Editing an antibody against a Leptospiraceae cytochrome c protein

The surface this antibody covered had two parts: a helical face carrying charged and small hydrophobic side chains, and a long loop beside it. It belonged to a cytochrome c domain-containing protein from Leptospiraceae, and the sequence here may be just one domain.

Target: MKYLLAMPFVLLLSCTSAQVKTKDDARAAEIWLAACSFCHGVDGKPPAEWADKGMRKFGTFGMKMGFFFGGDKMRAGIARTIAEGKGTEMRPFKGHLTDAEIAALVRHIESL

Starting antibody Fv: VH: EVQLVESGGGLVKPGGSLKLSCAASGFDFDDYAMSWVRQTPEKRLELVAHISYDSSYTYYPDTVKGRFTISRDNAKNTLYLQMSSLKSEDTAMYYCTRLAFPLGHPAYWGQGTTLTVSS VL: DIVMTQSHKFMSTSVGDRVSITCKASQDISHWLAWYQQRPGQSPKLLIYSASRRHTGVPDRFTGSGSGTDFTFTISSVQAEDLAVYYCQQLMRLPYTFGGGTKLEIK

Backbone model:
């Protein structure tokens, strides 16, 4: 009569994860360009002014190894830095960006 | 053209309540964070509340926290400010603002609606 | 809260003059500062963000400079329509506070 074909919880989680080409991912690229790239570089390679101050490059082999071995621990650390800021030069974004936008920024950084 | 039109201001006695509305047009409303900024009779500007594009985050300064509630209806392109326990120092012109994405500064301002709180 | 101070409440100038308005933050805000213009009877209008970047459509005569705690807004050749109150705002830390405003009067 009526089918009770509720999708399994695992399948729904899989579909949700596989479908994250979200507004937040598009927004993360836009946030990166407008708010982050001035210091970190569009491609994660800081301009000379910031590189001379020791600003970390993104997308390096060392950083890729950090993501590989550190996993979610590394992602959480980057998310906290974005949320809380660092020093007087990296503005805290908690309360201005949503947690979803910050998580999407971490994915953007990982993809560099 | 970005347009923001506030309404609902008026005269209220101390302790009263009032709800402001802001009708938005000329842009995709659900892409932008919004805020309320007030201008006191002394011409000082103060952030009153802000809300993320999806309502997942709100912010209130201590001066209004617990008394004011910002909300939005993205289907109706409308921003709201519910105010309660009003005080004389809440007397101001209230502006609806669209915040610049992603930096969060008020880039576009409505014409404002006036709240007067007087005994 | 970060206090934003505009030390001159009023300034008087003539058409064609160069004028500079200052804004001082009570703590380091890097470049996270905006400038607004409010003409008589109008709502505020964004002119400058990130200390020095002009908002879309803002004439070249309006410039901003500075970082850290000391910021300057400059009109290189004042026009009659520049009669307004000018406000700075810090965007470093919530609440994003405004300066008290500087009213520019044109002779």
């Amino acid at each position: 009569m009526k089918y009770l074909l509720a999708m399994p919880f695992v399948l729904l989680l899989s579909c949700t994860s596989a479908q994250v080409k979200t507004k937040d991912d598009a927004r993360a690229a836009e946030i990166w360009l407008a708010a982050c790239s001035f210091c970190h570089g569009v491609d994660g390679k800081p301009p000379a002014e910031w590189a001379d101050k020791g600003m970390r490059k993104f997308g390096t082999f060392g950083m890729k190894m950090g993501f590989f071995f550190g996993g979610d621990k590394m992602r959480a650390g980057i998310a906290r830095t974005i949320a809380e800021g660092k020093g007087t030069e990296m503005r805290p974004f908690k309360g201005h960006l949503t947690d979803a936008e910050i998580a999407a920024l971490v994915r953007h950084i990982e993809s560099l | 053209e970005v347009q923001l039109v506030e309404s609902g201001g008026g005269l209220v006695k101390p302790g009263g309540s009032l709800k402001l509305s802001c009708a938005a047009s000329g842009f995709d409303f659900d892409d932008y964070a919004m805020s309320w900024v007030r201008q006191t009779p002394e011409k000082r500007l103060e952030l009153v509340a802000h809300i993320s594009y999806d309502s997942s985050y709100t912010y209130y300064p201590d001066t209004v926290k617990g008394r004011f509630t910002i909300s939005r209806d993205n289907a109706k392109n409308t921003l709201y400010l519910q105010m309660s326990s009003l005080k004389s120092e809440d007397t101001a012109m209230y502006y609806c603002t669209r915040l610049a994405f992603p930096l969060g500064h008020p880039a576009y301002w409505g014409q404002g609606t006036t709240l007067t709180v007087s005994s | 809260d970060i206090v934003m101070t505009q030390s001159h409440k009023f300034m008087s100038t003539s058409v064609g003059d160069r004028v500079s308005i200052t804004c001082k933050a009570s703590q380091d805000i890097s470049h996270w500062l905006a400038w607004y213009q409010q003409r008589p009877g109008q709502s505020p209008k964004l002119l400058i963000y990130s200390a020095s970047r002009r908002h879309t459509g803002v004439p070249d005569r309006f410039t901003g400079s500075g970082s850290g705690t000391d910021f300057t807004f400059t009109i290189s050749s004042v026009q009659a329509e520049d009669l307004a109150v000018y406000y700075c705002q810090q965007l470093m830390r919530l609440p994003y506070t405004f300066g008290g405003g500087t009213k520019l009067e044109i002779k």

Residues are numbered sequentially along each chain, with no antibody numbering scheme. All structures and binding effects described here were predicted, not measured.

At the start, the heavy chain lay along the helical face, from target K23 to A35, and reached over to the loop. The light chain met that loop between target T88 and G95. Each step made one edit to the working design, the best version so far.

The first step was light-chain L91Y, in CDR-L3, where the leucine's backbone hydrogen-bonded to target R91. With this edit applied, predicted binding was about unchanged, and the leucine stayed. Tyrosine kept the backbone bond, which needs no particular side chain. Light-chain M92 gained contact with target P92 and a bond to H96, while heavy-chain P102 lost its bond to target H96 and light-chain Y96 lost its bond to R91. The gains and losses may have cancelled.

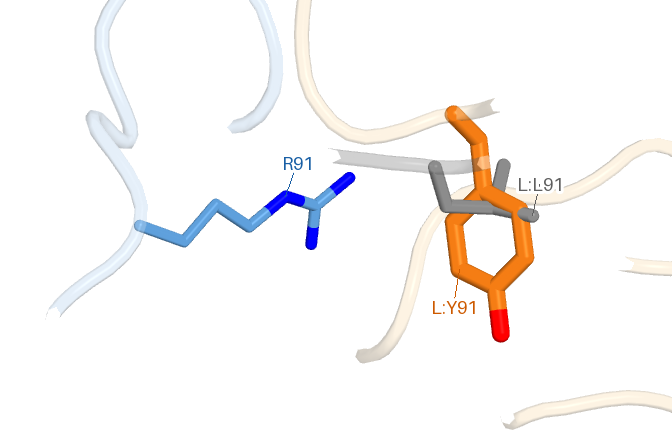
Light-chain L91Y beside target R91, with the old side chain in gray, the new one in orange and the target in blue. In every panel, a dashed line is a polar contact in that particular model; the text counts only contacts that most of the models share.

Light-chain S30N changed a CDR-L1 serine that only grazed target T88 and E89. The antibody bearing it was predicted to stick about as well as the working design, so it was set aside. Asparagine made a hydrogen bond to the backbone of target T88, but an exposed bond like this often earns little, because it replaces bonds to water.

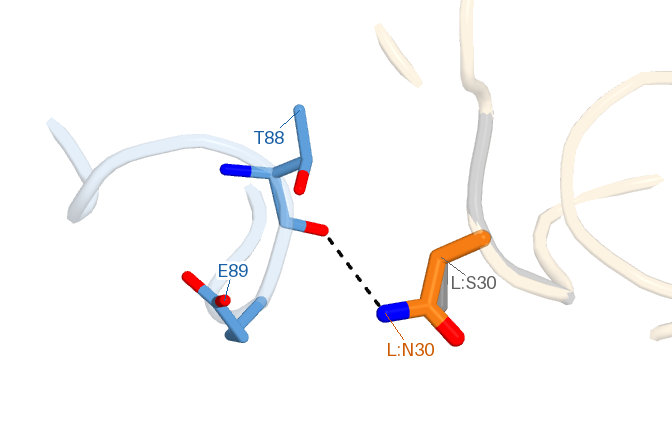
Light-chain S30N with target T88 and E89.

Heavy-chain G104F replaced a CDR-H3 glycine that had only faint contact with target H96. The variant's computed affinity was about the same, and glycine remained. The ring settled against target H96 and L97, and heavy-chain H50 and light-chain Y96 also gained contacts with that histidine. However, heavy-chain P102 lost its bond to it, and light-chain L94 left target G95. The added bulk seemed to rearrange the interface without tightening it.

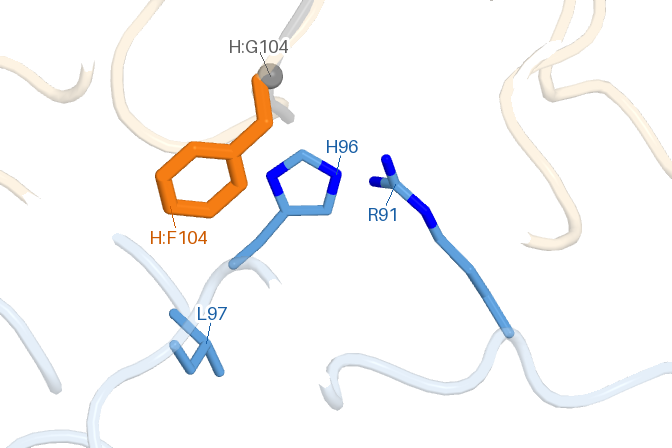
Heavy-chain G104F with target R91, H96 and L97.

Light-chain R53M altered a CDR-L2 arginine that brushed target F38. Next to the working design, this variant bound about equally well in the model and was not kept. Methionine found no lasting contact, suggesting that the position was too peripheral to matter much.

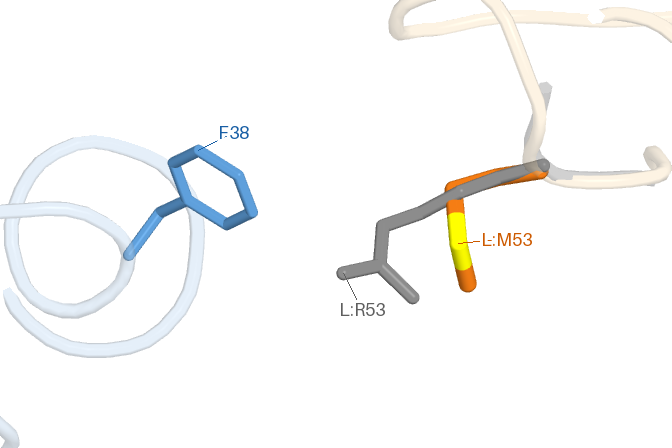
Light-chain R53M and target F38.

Heavy-chain D31K reversed a charge in CDR-H1, where the aspartate formed a salt bridge with target K23 and a backbone hydrogen bond to R27. With the edit in place, binding was predicted to hold roughly steady, and the aspartate stayed. Lysine only skimmed target R27, and heavy-chain Y53 lost its contacts with target D24, R27 and E101. Farther off, light-chain Y96 gained contacts with target H96, while light-chain D28 came close to the similarly charged target E89. The contacts do not readily explain why so much loss cost so little.

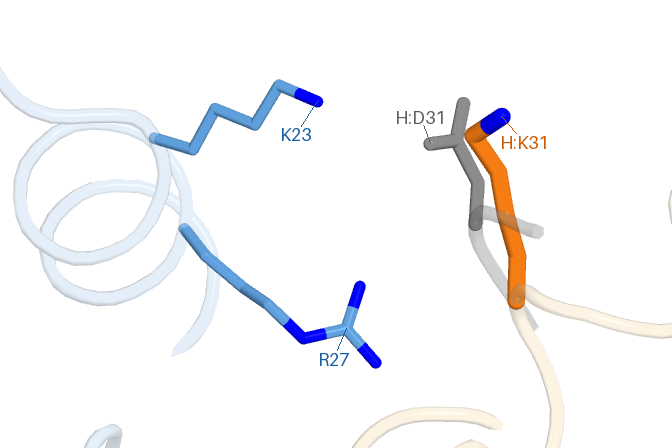
Heavy-chain D31K with target K23 and R27.

Heavy-chain F101M changed a CDR-H3 ring that rested on target R27, E30 and I31. The antibody bearing methionine was predicted to stick worse than the working design, and the edit was dropped. No reliable bound arrangement emerged, so there were no new contacts to read. A flexible chain may be a poor substitute for a broad, rigid ring lying across a helix.

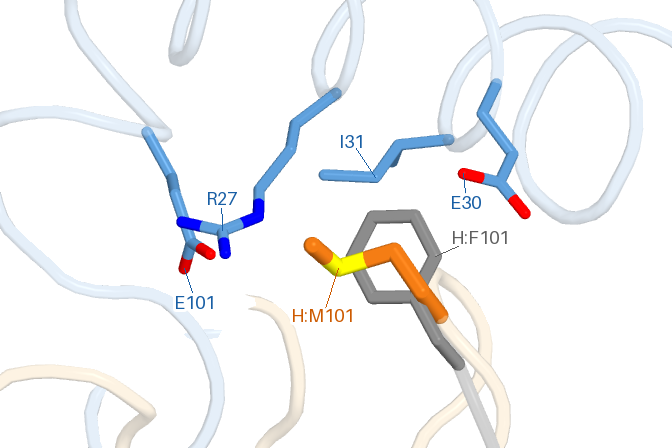
Heavy-chain F101M with target R27, E30, I31 and E101.

Heavy-chain D31W returned to the aspartate paired with target K23 and bonded to R27. Its modelled affinity was about level with the working design's, which again stood. Tryptophan kept the backbone bond and lay against both target residues, whose long, positively charged side chains can suit an aromatic face. With lysine also tolerated here, the salt bridge appeared dispensable.

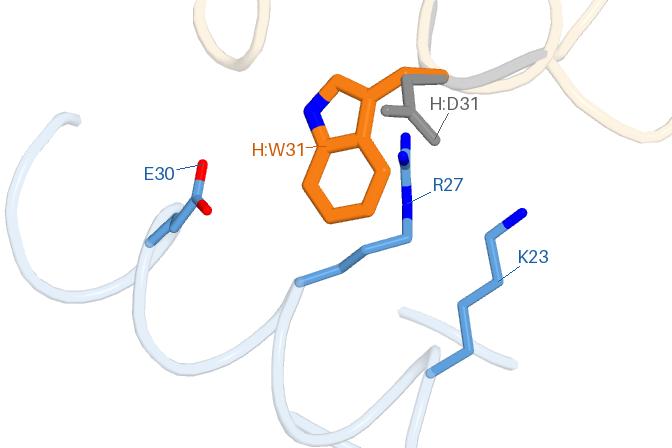
Heavy-chain D31W with target K23, R27 and E30.

Light-chain W32A cut back a CDR-L1 tryptophan that lay against target R91. Compared with the working design, the variant bound worse in the prediction and was discarded. The model could not place it on the target with confidence. Tryptophan offers arginine a wide, electron-rich surface, and losing that probably removed an anchor, though the ring may also have supported nearby antibody loops.

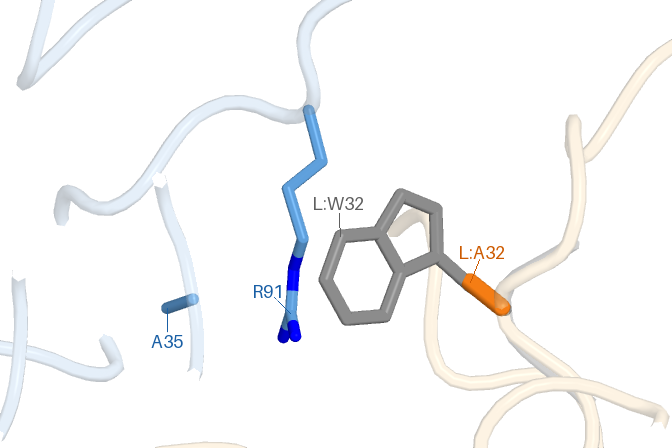
Light-chain W32A with target A35 and R91.

Light-chain D28S changed a CDR-L1 aspartate that touched and hydrogen-bonded to target T88. With this edit applied, predicted binding was enhanced, and the variant became the working design. Serine hardly reached target T88, so new contacts did not explain the gain. One possibility is that it helped to remove a negative charge near target E89.

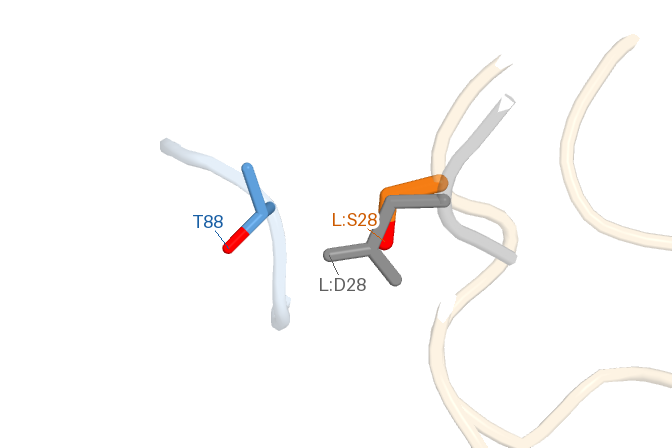
Light-chain D28S and target T88.

Heavy-chain F101V revisited the ring spanning target R27, E30 and I31. The antibody bearing valine was expected to stick less well than the working design, so phenylalanine stayed. Valine reached only target E30, and new contacts from heavy-chain P102 to target A35 and light-chain R53 to target F38 did not compensate. Since methionine had also fallen short, the position seemed to need the ring's breadth and shape as well as its hydrophobicity.

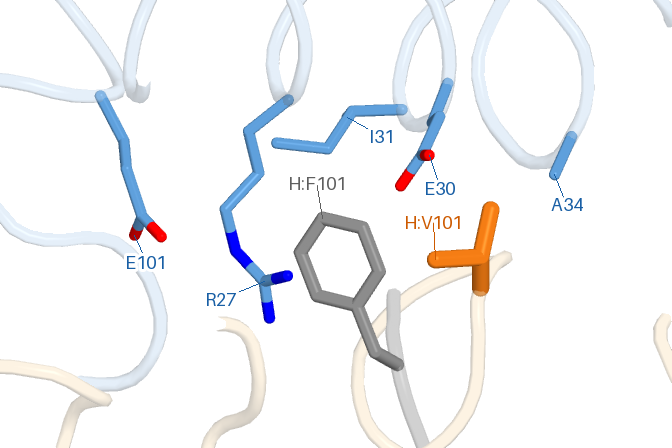
Heavy-chain F101V with target R27, E30, I31, A34 and E101.

Light-chain M92W replaced a CDR-L3 methionine that by now leaned only on target R91. The variant's computed affinity was higher, and it became the working design, carrying light-chain D28S along. Tryptophan spread over target T88, E89, M90, R91 and P92, and its backbone hydrogen-bonded to R91. Heavy-chain L103 lost its own bond to that arginine, but covering so much loop with one rigid side chain probably outweighed the loss.

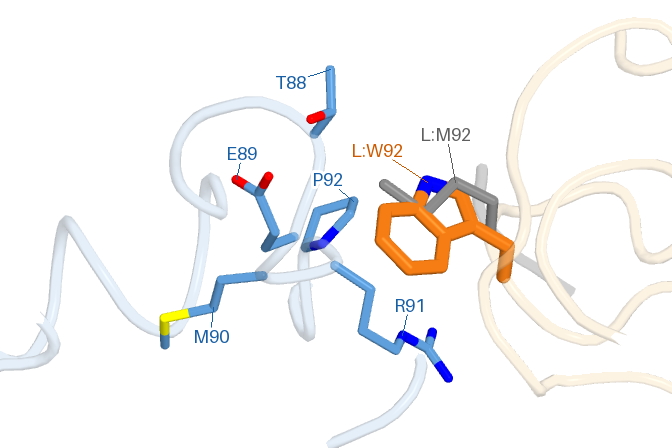
Light-chain M92W with target T88, E89, M90, R91 and P92.

Heavy-chain L103F changed a CDR-H3 leucine that sat on target A34 and A35. Next to the working design, this variant was predicted to bind worse and was left behind. Phenylalanine touched target A34 but not A35, and neighboring heavy-chain P102 lost contact with target E30. The ring probably fitted the small alanines less closely than branched leucine did, nudging the antibody loop out of place.

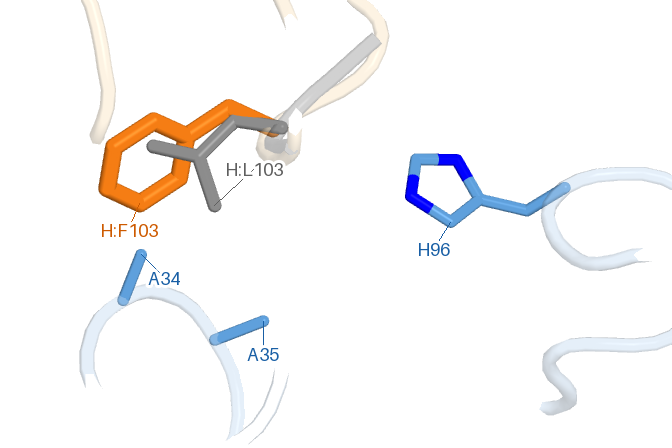
Heavy-chain L103F with target A34, A35 and H96.

Heavy-chain Y57F removed the hydroxyl from a CDR-H2 tyrosine lying over target G95. With it applied, modelled binding was essentially maintained, and the working design kept its tyrosine. Phenylalanine made the same contact, so the hydroxyl apparently contributed little.

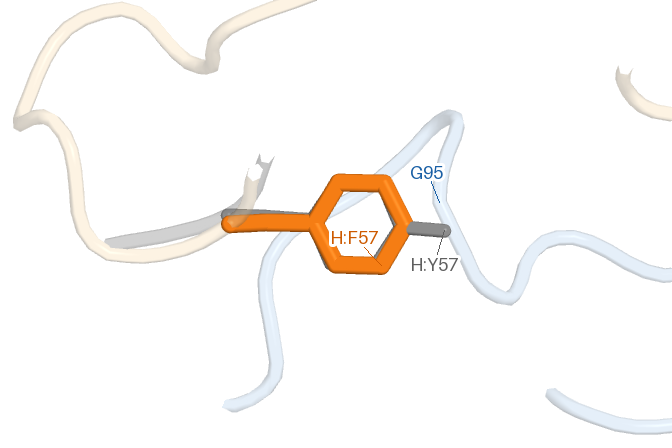
Heavy-chain Y57F and target G95.

Light-chain L94F changed a CDR-L3 leucine that also rested on target G95. The antibody bearing it was predicted to stick better than the working design and took its place. Phenylalanine stayed on the glycine, whose lack of a side chain lets a flat ring approach the backbone. Heavy-chain L103 and light-chain Y96 gained hydrogen bonds to target H96, while heavy-chain P102 lost its bond there and light-chain R93 left target P92. The benefit may have come from the ring's fit, the reorganized bonds, or both.

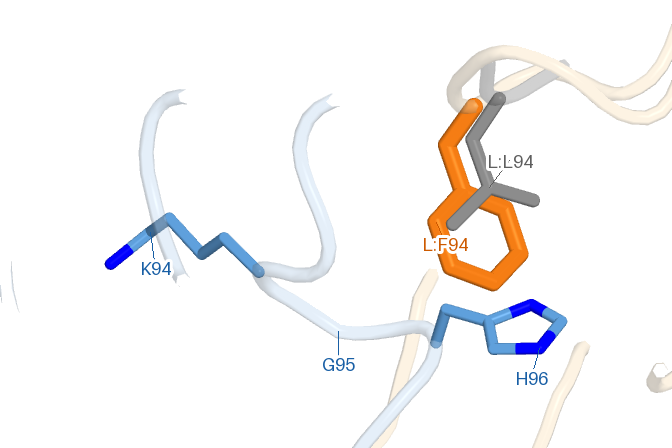
Light-chain L94F with target K94, G95 and H96.

Heavy-chain Y57Q exchanged the tyrosine over target G95 for a flexible polar side chain. Predicted affinity was about the same, and the edit was not adopted. Glutamine touched target T98 instead. Together with the phenylalanine result, this suggested an undemanding position that did not require a ring.

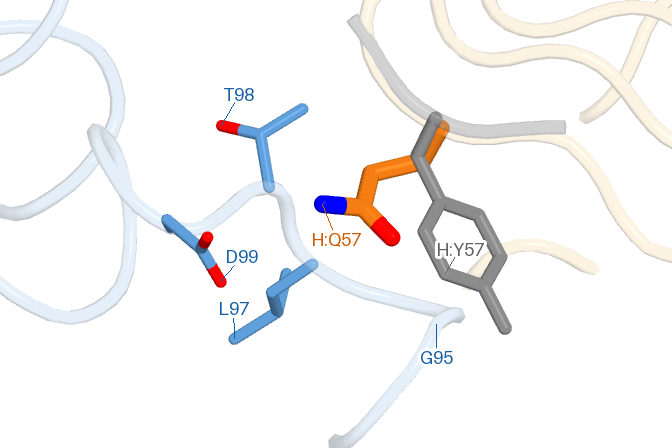
Heavy-chain Y57Q with target G95, L97, T98 and D99.

The best design overall combined light-chain D28S, M92W and L94F with an unchanged heavy chain. It was predicted to bind far better than the starting antibody, although its modelled interface was only moderately confident.

Final design: VH: EVQLVESGGGLVKPGGSLKLSCAASGFDFDDYAMSWVRQTPEKRLELVAHISYDSSYTYYPDTVKGRFTISRDNAKNTLYLQMSSLKSEDTAMYYCTRLAFPLGHPAYWGQGTTLTVSS VL: DIVMTQSHKFMSTSVGDRVSITCKASQSISHWLAWYQQRPGQSPKLLIYSASRRHTGVPDRFTGSGSGTDFTFTISSVQAEDLAVYYCQQLWRFPYTFGGGTKLEIK

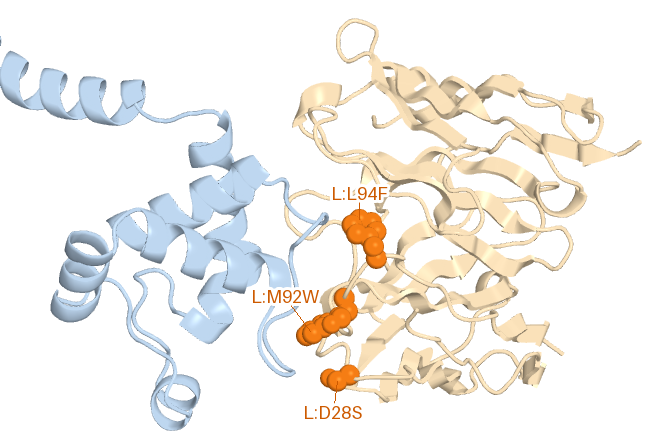
The whole final complex, with the target in pale blue, the antibody in pale orange and the side chains that differ from the start as orange spheres.

Against this target, the predictions favored aromatic rings at particular places: heavy-chain F101 across target R27, E30 and I31, light-chain W32 against target R91, light-chain W92 along target T88 to P92, and light-chain F94 over target G95. Target A34 and A35 suited leucine at heavy-chain 103, and neutral serine was preferred to aspartate at light-chain 28. Hydrogen bonds to target R91 and H96 persisted in the best design, though their partners shifted. Heavy-chain 31 and 57 accepted quite different side chains.

The edits to avoid, by these predictions, were removing the rings at heavy-chain 101 or light-chain 32 and putting phenylalanine at heavy-chain 103. Extra bulk or an extra hydrogen bond did not reliably help. The models favored flat side chains where the target offered a matching surface, with the existing fit of CDR-H3 on the helix left intact.